Substitutions in a Nanobody Against the UPF0291 Protein Desor_3215

The target was Desor_3215, a UPF0291 protein from Eubacteriales, and the binder was a nanobody of 123 residues. The site was a mostly helical surface combining nonpolar side chains with several glutamates.

The target sequence, which may be one domain of the protein, was: MSISPIKLFIERINELSRKQRSIGLEEWEHAEQEALRQEYLTYIREQVKVSLSTMQAEESSPLQ

The starting nanobody was: EVQLVESGGGLVKPGGSLRLSCAASGRTSSILLMAWFRQAPGKEREFVSAIFRSGSTSYADSVKGRFTISRDNAKNSLYLQMNSLRAEDTAVYYCAALALAYRGGRLVLSYYWGQGTLVTVSS

All structures were computer models, and all effects on binding were predicted from them rather than measured. Residues are numbered sequentially along each chain, not by an antibody scheme. Each trial altered the best design so far, called the parent.

Trial 1 made F52Y+S58R in CDR2. The starting design could not be placed reliably on the target, so neither old residue had assignable contacts. The variant was predicted to bind far more strongly and became the parent. Y52 lay against target A31, E34, A35 and Q38 and hydrogen-bonded to the backbone of A31, while R58 rested on target H30 and A31. A new hydroxyl and a positive charge near an acidic helix could both have helped, but their effects were not separated.

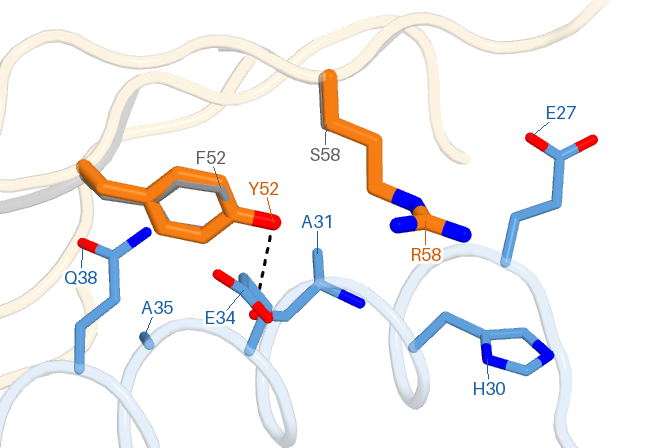
F52Y+S58R is shown near target E27, H30, A31, E34, A35 and Q38, with old side chains gray, new ones orange and target residues blue. The close-ups each come from a single predicted structure, whose polar contacts are dashed; a bond that most other predictions lack is treated as absent in the text.

Trial 2 made S54G+L107I. In CDR2, S54 had hydrogen-bonded to target Q38, and in CDR3, L107 had touched target P5. With these substitutions, the modelled binder appeared to fall far short of the parent, which was retained. I107 still met P5, but G54 only grazed Q38. Binder Y52 also lost its backbone hydrogen bond, and L109 its contact with target F9. Removing the serine hydroxyl or moving the leucine's branch point may have unsettled the fit.

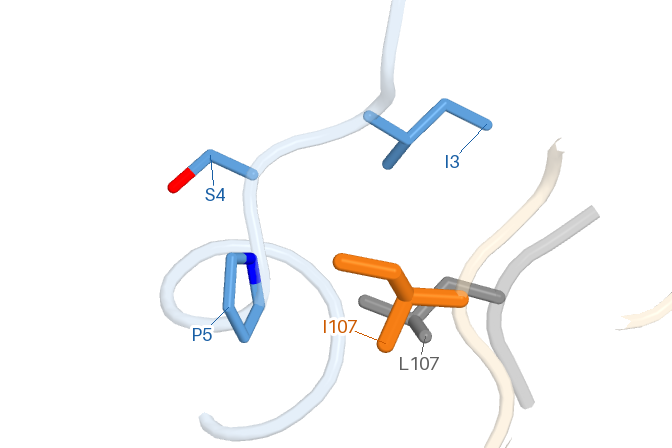
L107I is shown beside target I3, S4 and P5.

Trial 3 made S29L+Y52N. S29, in CDR1, had no persistent target contact, whereas Y52 had covered target A31, E34, A35 and Q38. The pair left predicted affinity about the same and was not carried forward. L29 stayed out of contact, and N52 hydrogen-bonded to target Q38. Binder L33 and L107 gained packing, while F47 and L109 lost some and S56 lost a hydrogen bond. These changes may have balanced, and the aromatic ring seemed dispensable.

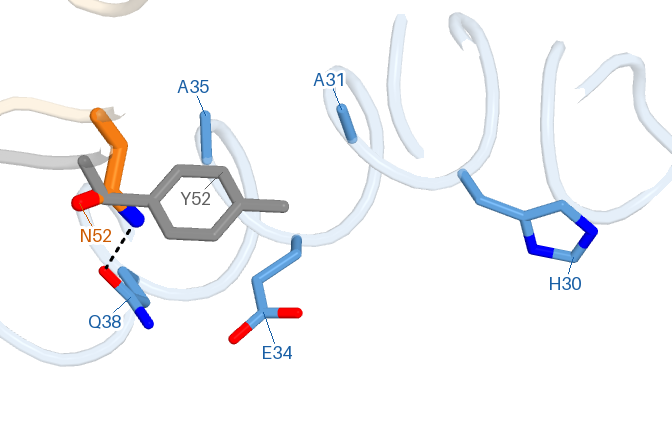
Y52N is shown beside target H30, A31, E34, A35 and Q38.

Trial 4 made M34L+Y52Q, replacing the same tyrosine along with a CDR1 methionine that had no lasting contact with the target. The variant was computed to bind more strongly and became the parent. L34 also stayed off the target, and Q52 packed only against target A35. Binder S54 and S56 lost hydrogen bonds to target Q38, but R58 gained a salt bridge with target E34. Glutamine may have left room for that charge pair, although the smaller asparagine had not produced it, and an indirect contribution from L34 remained possible.

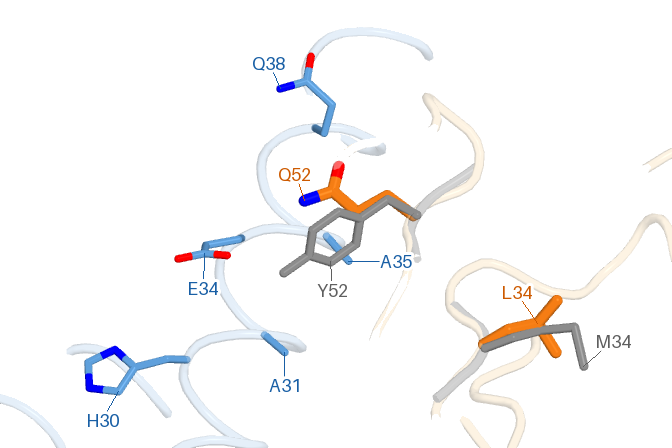
M34L+Y52Q is shown with target H30, A31, E34, A35 and Q38.

Trial 5 made Y102I+L109Q in CDR3. Y102 had touched target I3, and L109 had nestled among target L8, R12 and L36. With both in place, the binder was predicted to underperform the parent by a wide margin, and the pair was dropped. No reliable binding arrangement emerged. A polar amide probably suited the largely nonpolar surroundings of L109 poorly, though losing the tyrosine could also have mattered.

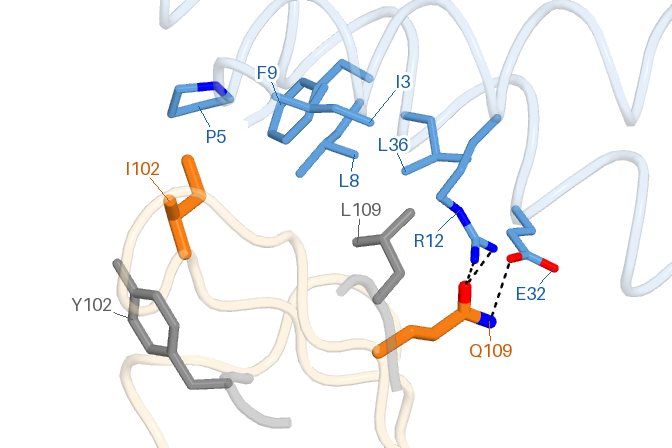
Y102I+L109Q is shown with target I3, P5, L8, F9, R12, E32 and L36.

Trial 6 made Q52Y+Y102L, where the old residues had touched target A35 and I3, respectively. The substitutions lowered predicted affinity, so the parent stood. Y52 recovered its broad packing and backbone hydrogen bond, and binder S54 and S56 again bonded to target Q38. However, R58 lost its salt bridge with target E34, and L102 made no consistent contact. The restored interactions apparently did not repay these losses.

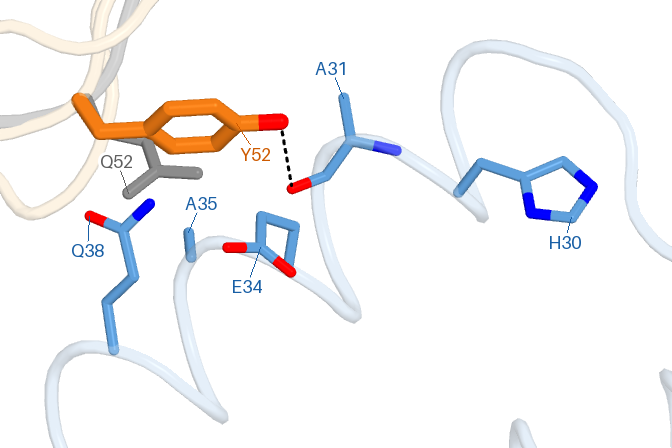
Q52Y is shown beside target H30, A31, E34, A35 and Q38.

Trial 7 made Q52Y+V108E. Q52 had rested on target A35, and V108, in CDR3, had only brushed target L8. The variant was predicted to bind less strongly than the parent and was set aside. E108 remained peripheral, while Y52 spread over the helix and the bridge between binder R58 and target E34 vanished again. This recurrence suggested that tyrosine interfered with the charge pair, although neither trial changed position 52 alone.

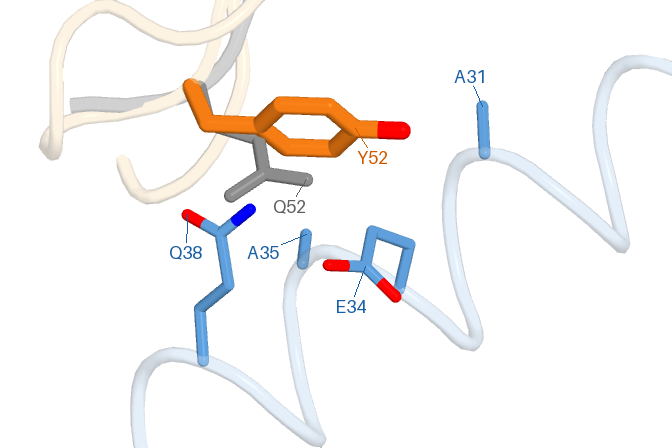
Q52Y is shown beside target A31, E34, A35 and Q38.

Trial 8 made L33R+R58N. L33, in CDR1, had covered target A31 and A35, while R58 had lain along target H30, A31 and E34 and paired with that glutamate. The altered binder appeared far weaker than the parent in the predictions and was discarded. It had no dependable placement on the target. Two alanines offer little to a buried charge, and asparagine cannot form a salt bridge, so either substitution could have been costly.

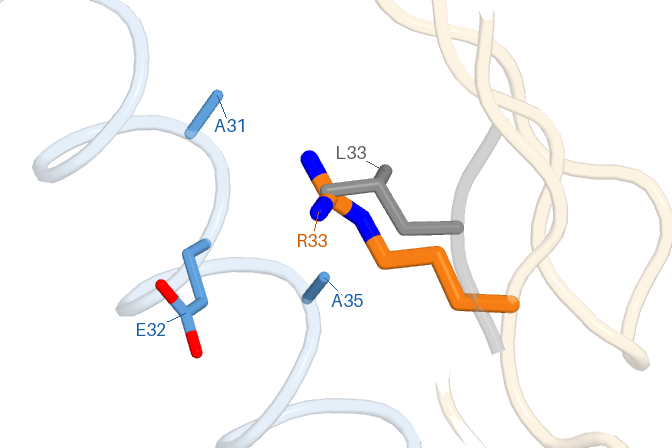
L33R is shown beside target A31, E32 and A35.

Trial 9 made R53I+L98F. In CDR2, R53 had formed a salt bridge with target E39, and in CDR3, L98 had touched target E32. Computed affinity was about unchanged, and the parent was kept. I53 made no regular contact, but the larger F98 reached target L36 as well as E32, and Q52 gained a hydrogen bond to target E34. These gains may have offset the missing bridge and the packing lost by binder F47, R58 and Y111.

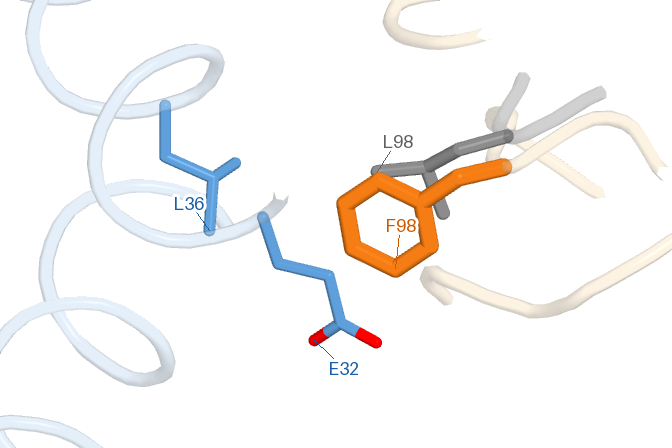
L98F is shown beside target E32 and L36.

Trial 10 made L100F+Y102D in CDR3. L100 had lain against target P5 and F9, and Y102 against target I3. Predicted binding was weaker than the parent's, and neither substitution was kept. F100 added a contact with target L8, but D102 did not engage the target, and binder L32 lost contact with F9. The ring may have crowded its neighbours, or aspartate may have been a poor partner for nonpolar I3.

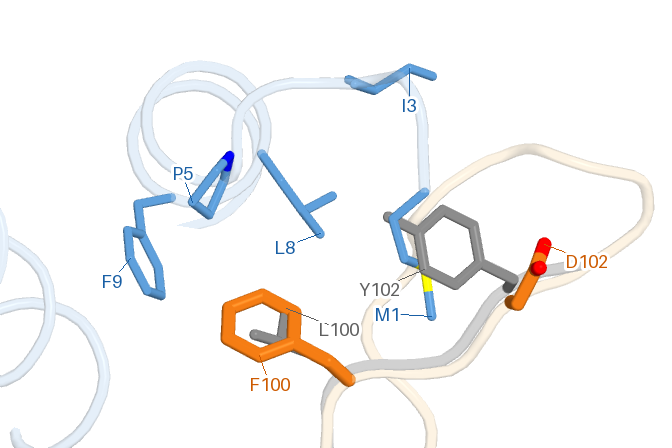
L100F+Y102D is shown with target M1, I3, P5, L8 and F9.

Trial 11 made L33I+L107Y. L33 had touched target A31 and A35, and L107 target P5. With this pair, the modelled binder appeared to underperform the parent, which stayed in place. I33 met target E32 and A35 but not A31, and Y107 extended across target I3, S4 and P5. Although Q52 gained a hydrogen bond to target E34, binder F47 and Y111 lost packing on target A31 and E32, respectively. Poorer coverage of A31 was one plausible cause.

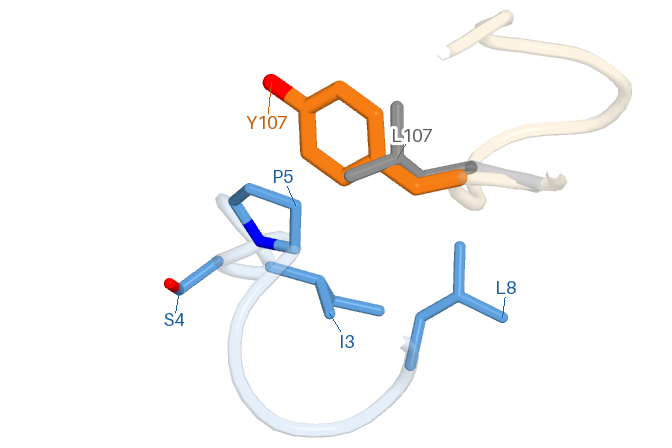
L107Y is shown beside target I3, S4, P5 and L8.

Trial 12 made L107R+L109Q. L107 had rested on target P5, and L109 on target L8, R12 and L36. The substitutions sharply reduced predicted affinity and were dropped. R107 formed a salt bridge with target E39, but Q109 only skimmed the patch that leucine had filled, and binder L32, F47 and L100 lost packing. Both variants carrying Q109 had thus fared very poorly, suggesting a need for a hydrophobic side chain there, though each carried another substitution.

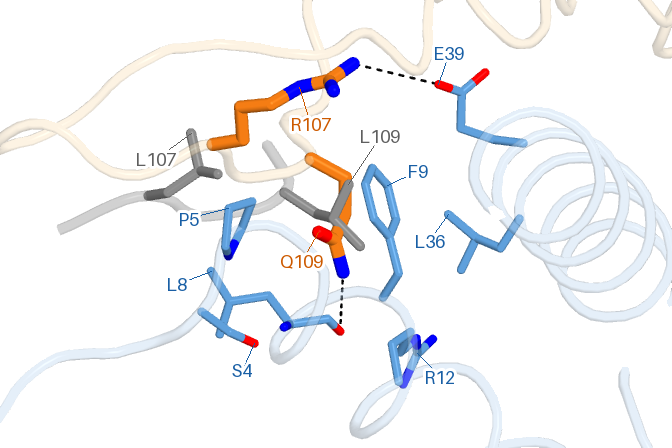
L107R+L109Q is shown with target S4, P5, L8, F9, R12, L36 and E39.

Trial 13 made L33M+S110Y. L33 had covered target A31 and A35, while S110, in CDR3, had no sustained target contact. The variant was predicted to bind more strongly and became the parent. M33 held both alanines and added target E32, and binder L109 gained contact with target F9. Flexible, unbranched methionine may have followed the helix more closely than leucine or isoleucine. Y110 stayed off the target but could have influenced the loop's shape.

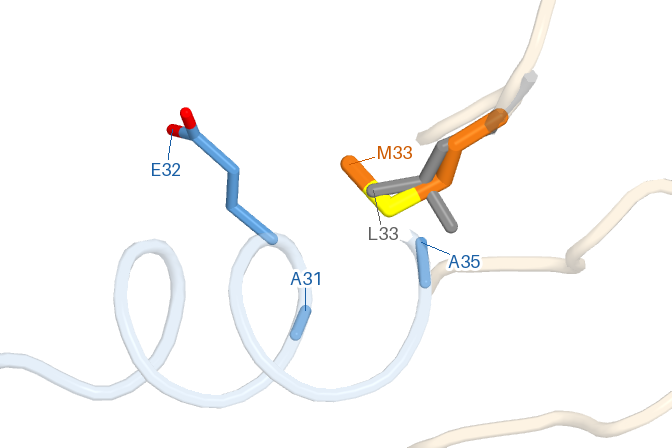
L33M is shown beside target A31, E32 and A35.

Trial 14 made A50I+L107V. A50, in CDR2, had scarcely reached target A31, and L107 in this parent had touched target P5 and L8. With these substitutions, the binder was expected to fall far below the parent, and it was set aside. I50 pressed against A31, while the shorter V107 kept L8 but lost P5. Crowding at binder position 50 or the lost proline contact might have contributed, but the contacts did not clearly explain so large a decline.

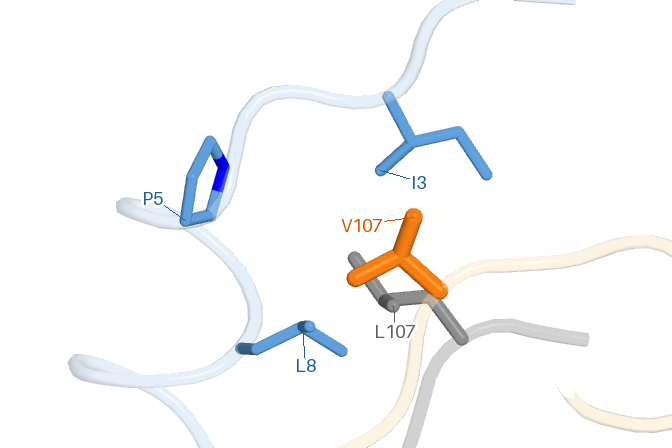
L107V is shown beside target I3, P5 and L8.

Trial 15 made M33D+R53V. M33 had spanned target A31, E32 and A35, and R53 had paired with target E39. The changes greatly weakened predicted binding and were not retained. The variant could not be positioned with confidence. Aspartate probably introduced repulsion near target E32 while removing nonpolar packing. Loss of R53 had been tolerated in trial 9, which made M33D the likelier cause, although the replacement and its companion substitution differed there.

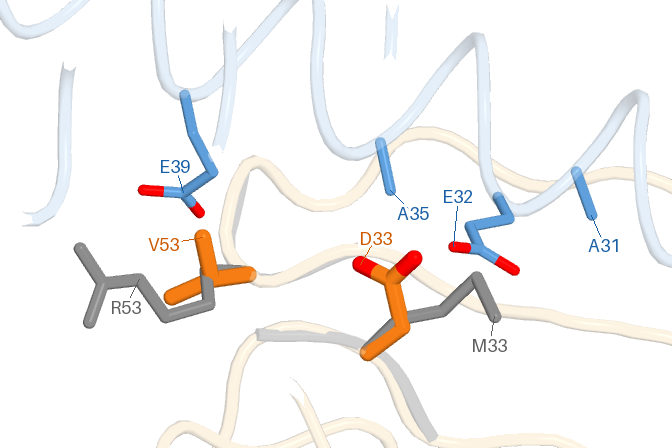
M33D+R53V is shown laid onto the earlier design's pose, with target A31, E32, A35 and E39.

Trial 16 made R58G+L109F. R58 had formed salt bridges with target E27 and E34 while lying along H30 and A31, and L109 had contacted target L8, F9, R12 and L36. The variant was computed to bind far less strongly, so the parent remained. F109 kept the same partners, whereas G58 had none. Losing arginine's charge and reach was the simplest explanation, but binder L100 also left target P5, and the bulkier ring may have played a part.

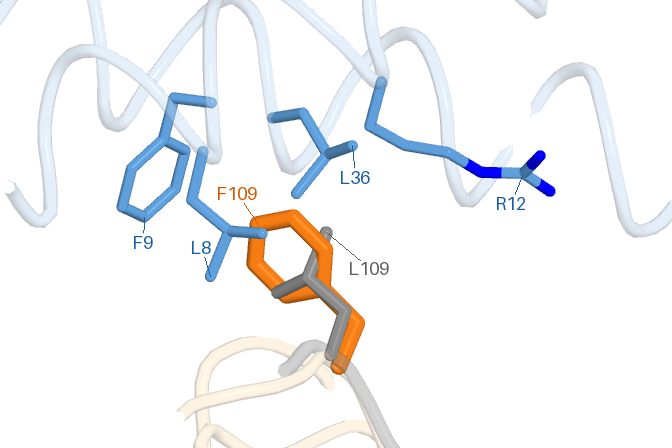
L109F is shown beside target L8, F9, R12 and L36.

Trial 17 made R58E+V108L. R58 had bridged target E27 and E34, and V108 had lightly touched target L8. With both in place, the modelled binder appeared to trail the parent by far and was not kept. L108 remained marginal, and E58 contacted only target A31. Reversing the charge probably turned attraction to the glutamates into repulsion, consistent with the large declines in the variants carrying N58 or G58.

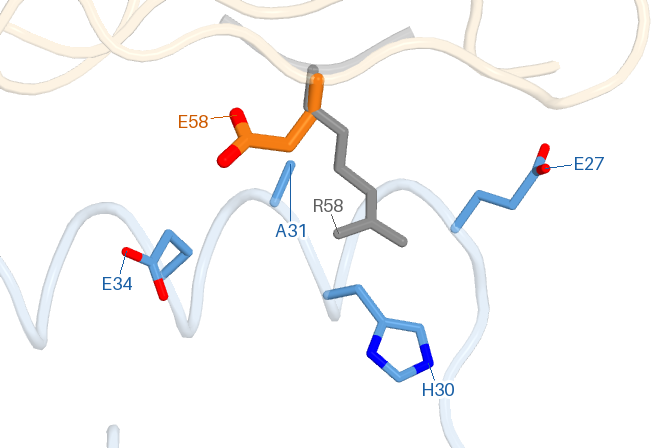
R58E is shown beside target E27, H30, A31 and E34.

The best design was the variant from trial 13, which differed from the start by L33M+M34L+F52Q+S58R+S110Y. It had a confidently modelled interface and was predicted to bind far more strongly than the start.

Its sequence was: EVQLVESGGGLVKPGGSLRLSCAASGRTSSILMLAWFRQAPGKEREFVSAIQRSGSTRYADSVKGRFTISRDNAKNSLYLQMNSLRAEDTAVYYCAALALAYRGGRLVLYYYWGQGTLVTVSS

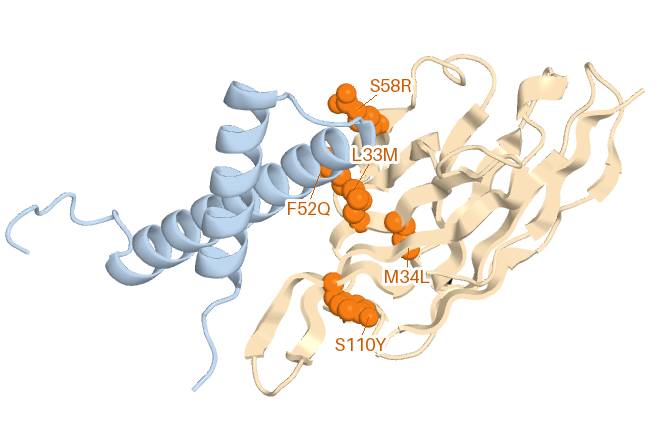
The whole final complex is shown with the target pale blue, the binder pale orange and the side chains that differ from the start as orange spheres.

Overall, the predictions favored a binder that matched the target's glutamates with positive charge and covered its nonpolar surfaces. Along the acidic helix, they favored arginine at binder position 58, reaching target E27 and E34, and a flexible hydrophobic residue such as methionine at 33, over target A31, E32 and A35. Glutamine at 52 appeared more compatible with the R58 salt bridge than tyrosine. Binder R53 paired with target E39 but seemed more replaceable. Framework F37 and F47, together with CDR3 Y111, covered target W28, although these positions were never varied.

On the nonpolar patch formed by target P5, L8, F9 and L36, the predictions favored leucines at binder positions 100, 107 and 109, with tyrosine retained at 102. They disfavored variants with a charge at 33, a polar residue at 109, added bulk at 50 or any tested replacement of R58. Because substitutions came in pairs, each of these preferences remained an inference, and added contacts did not by themselves improve predicted binding.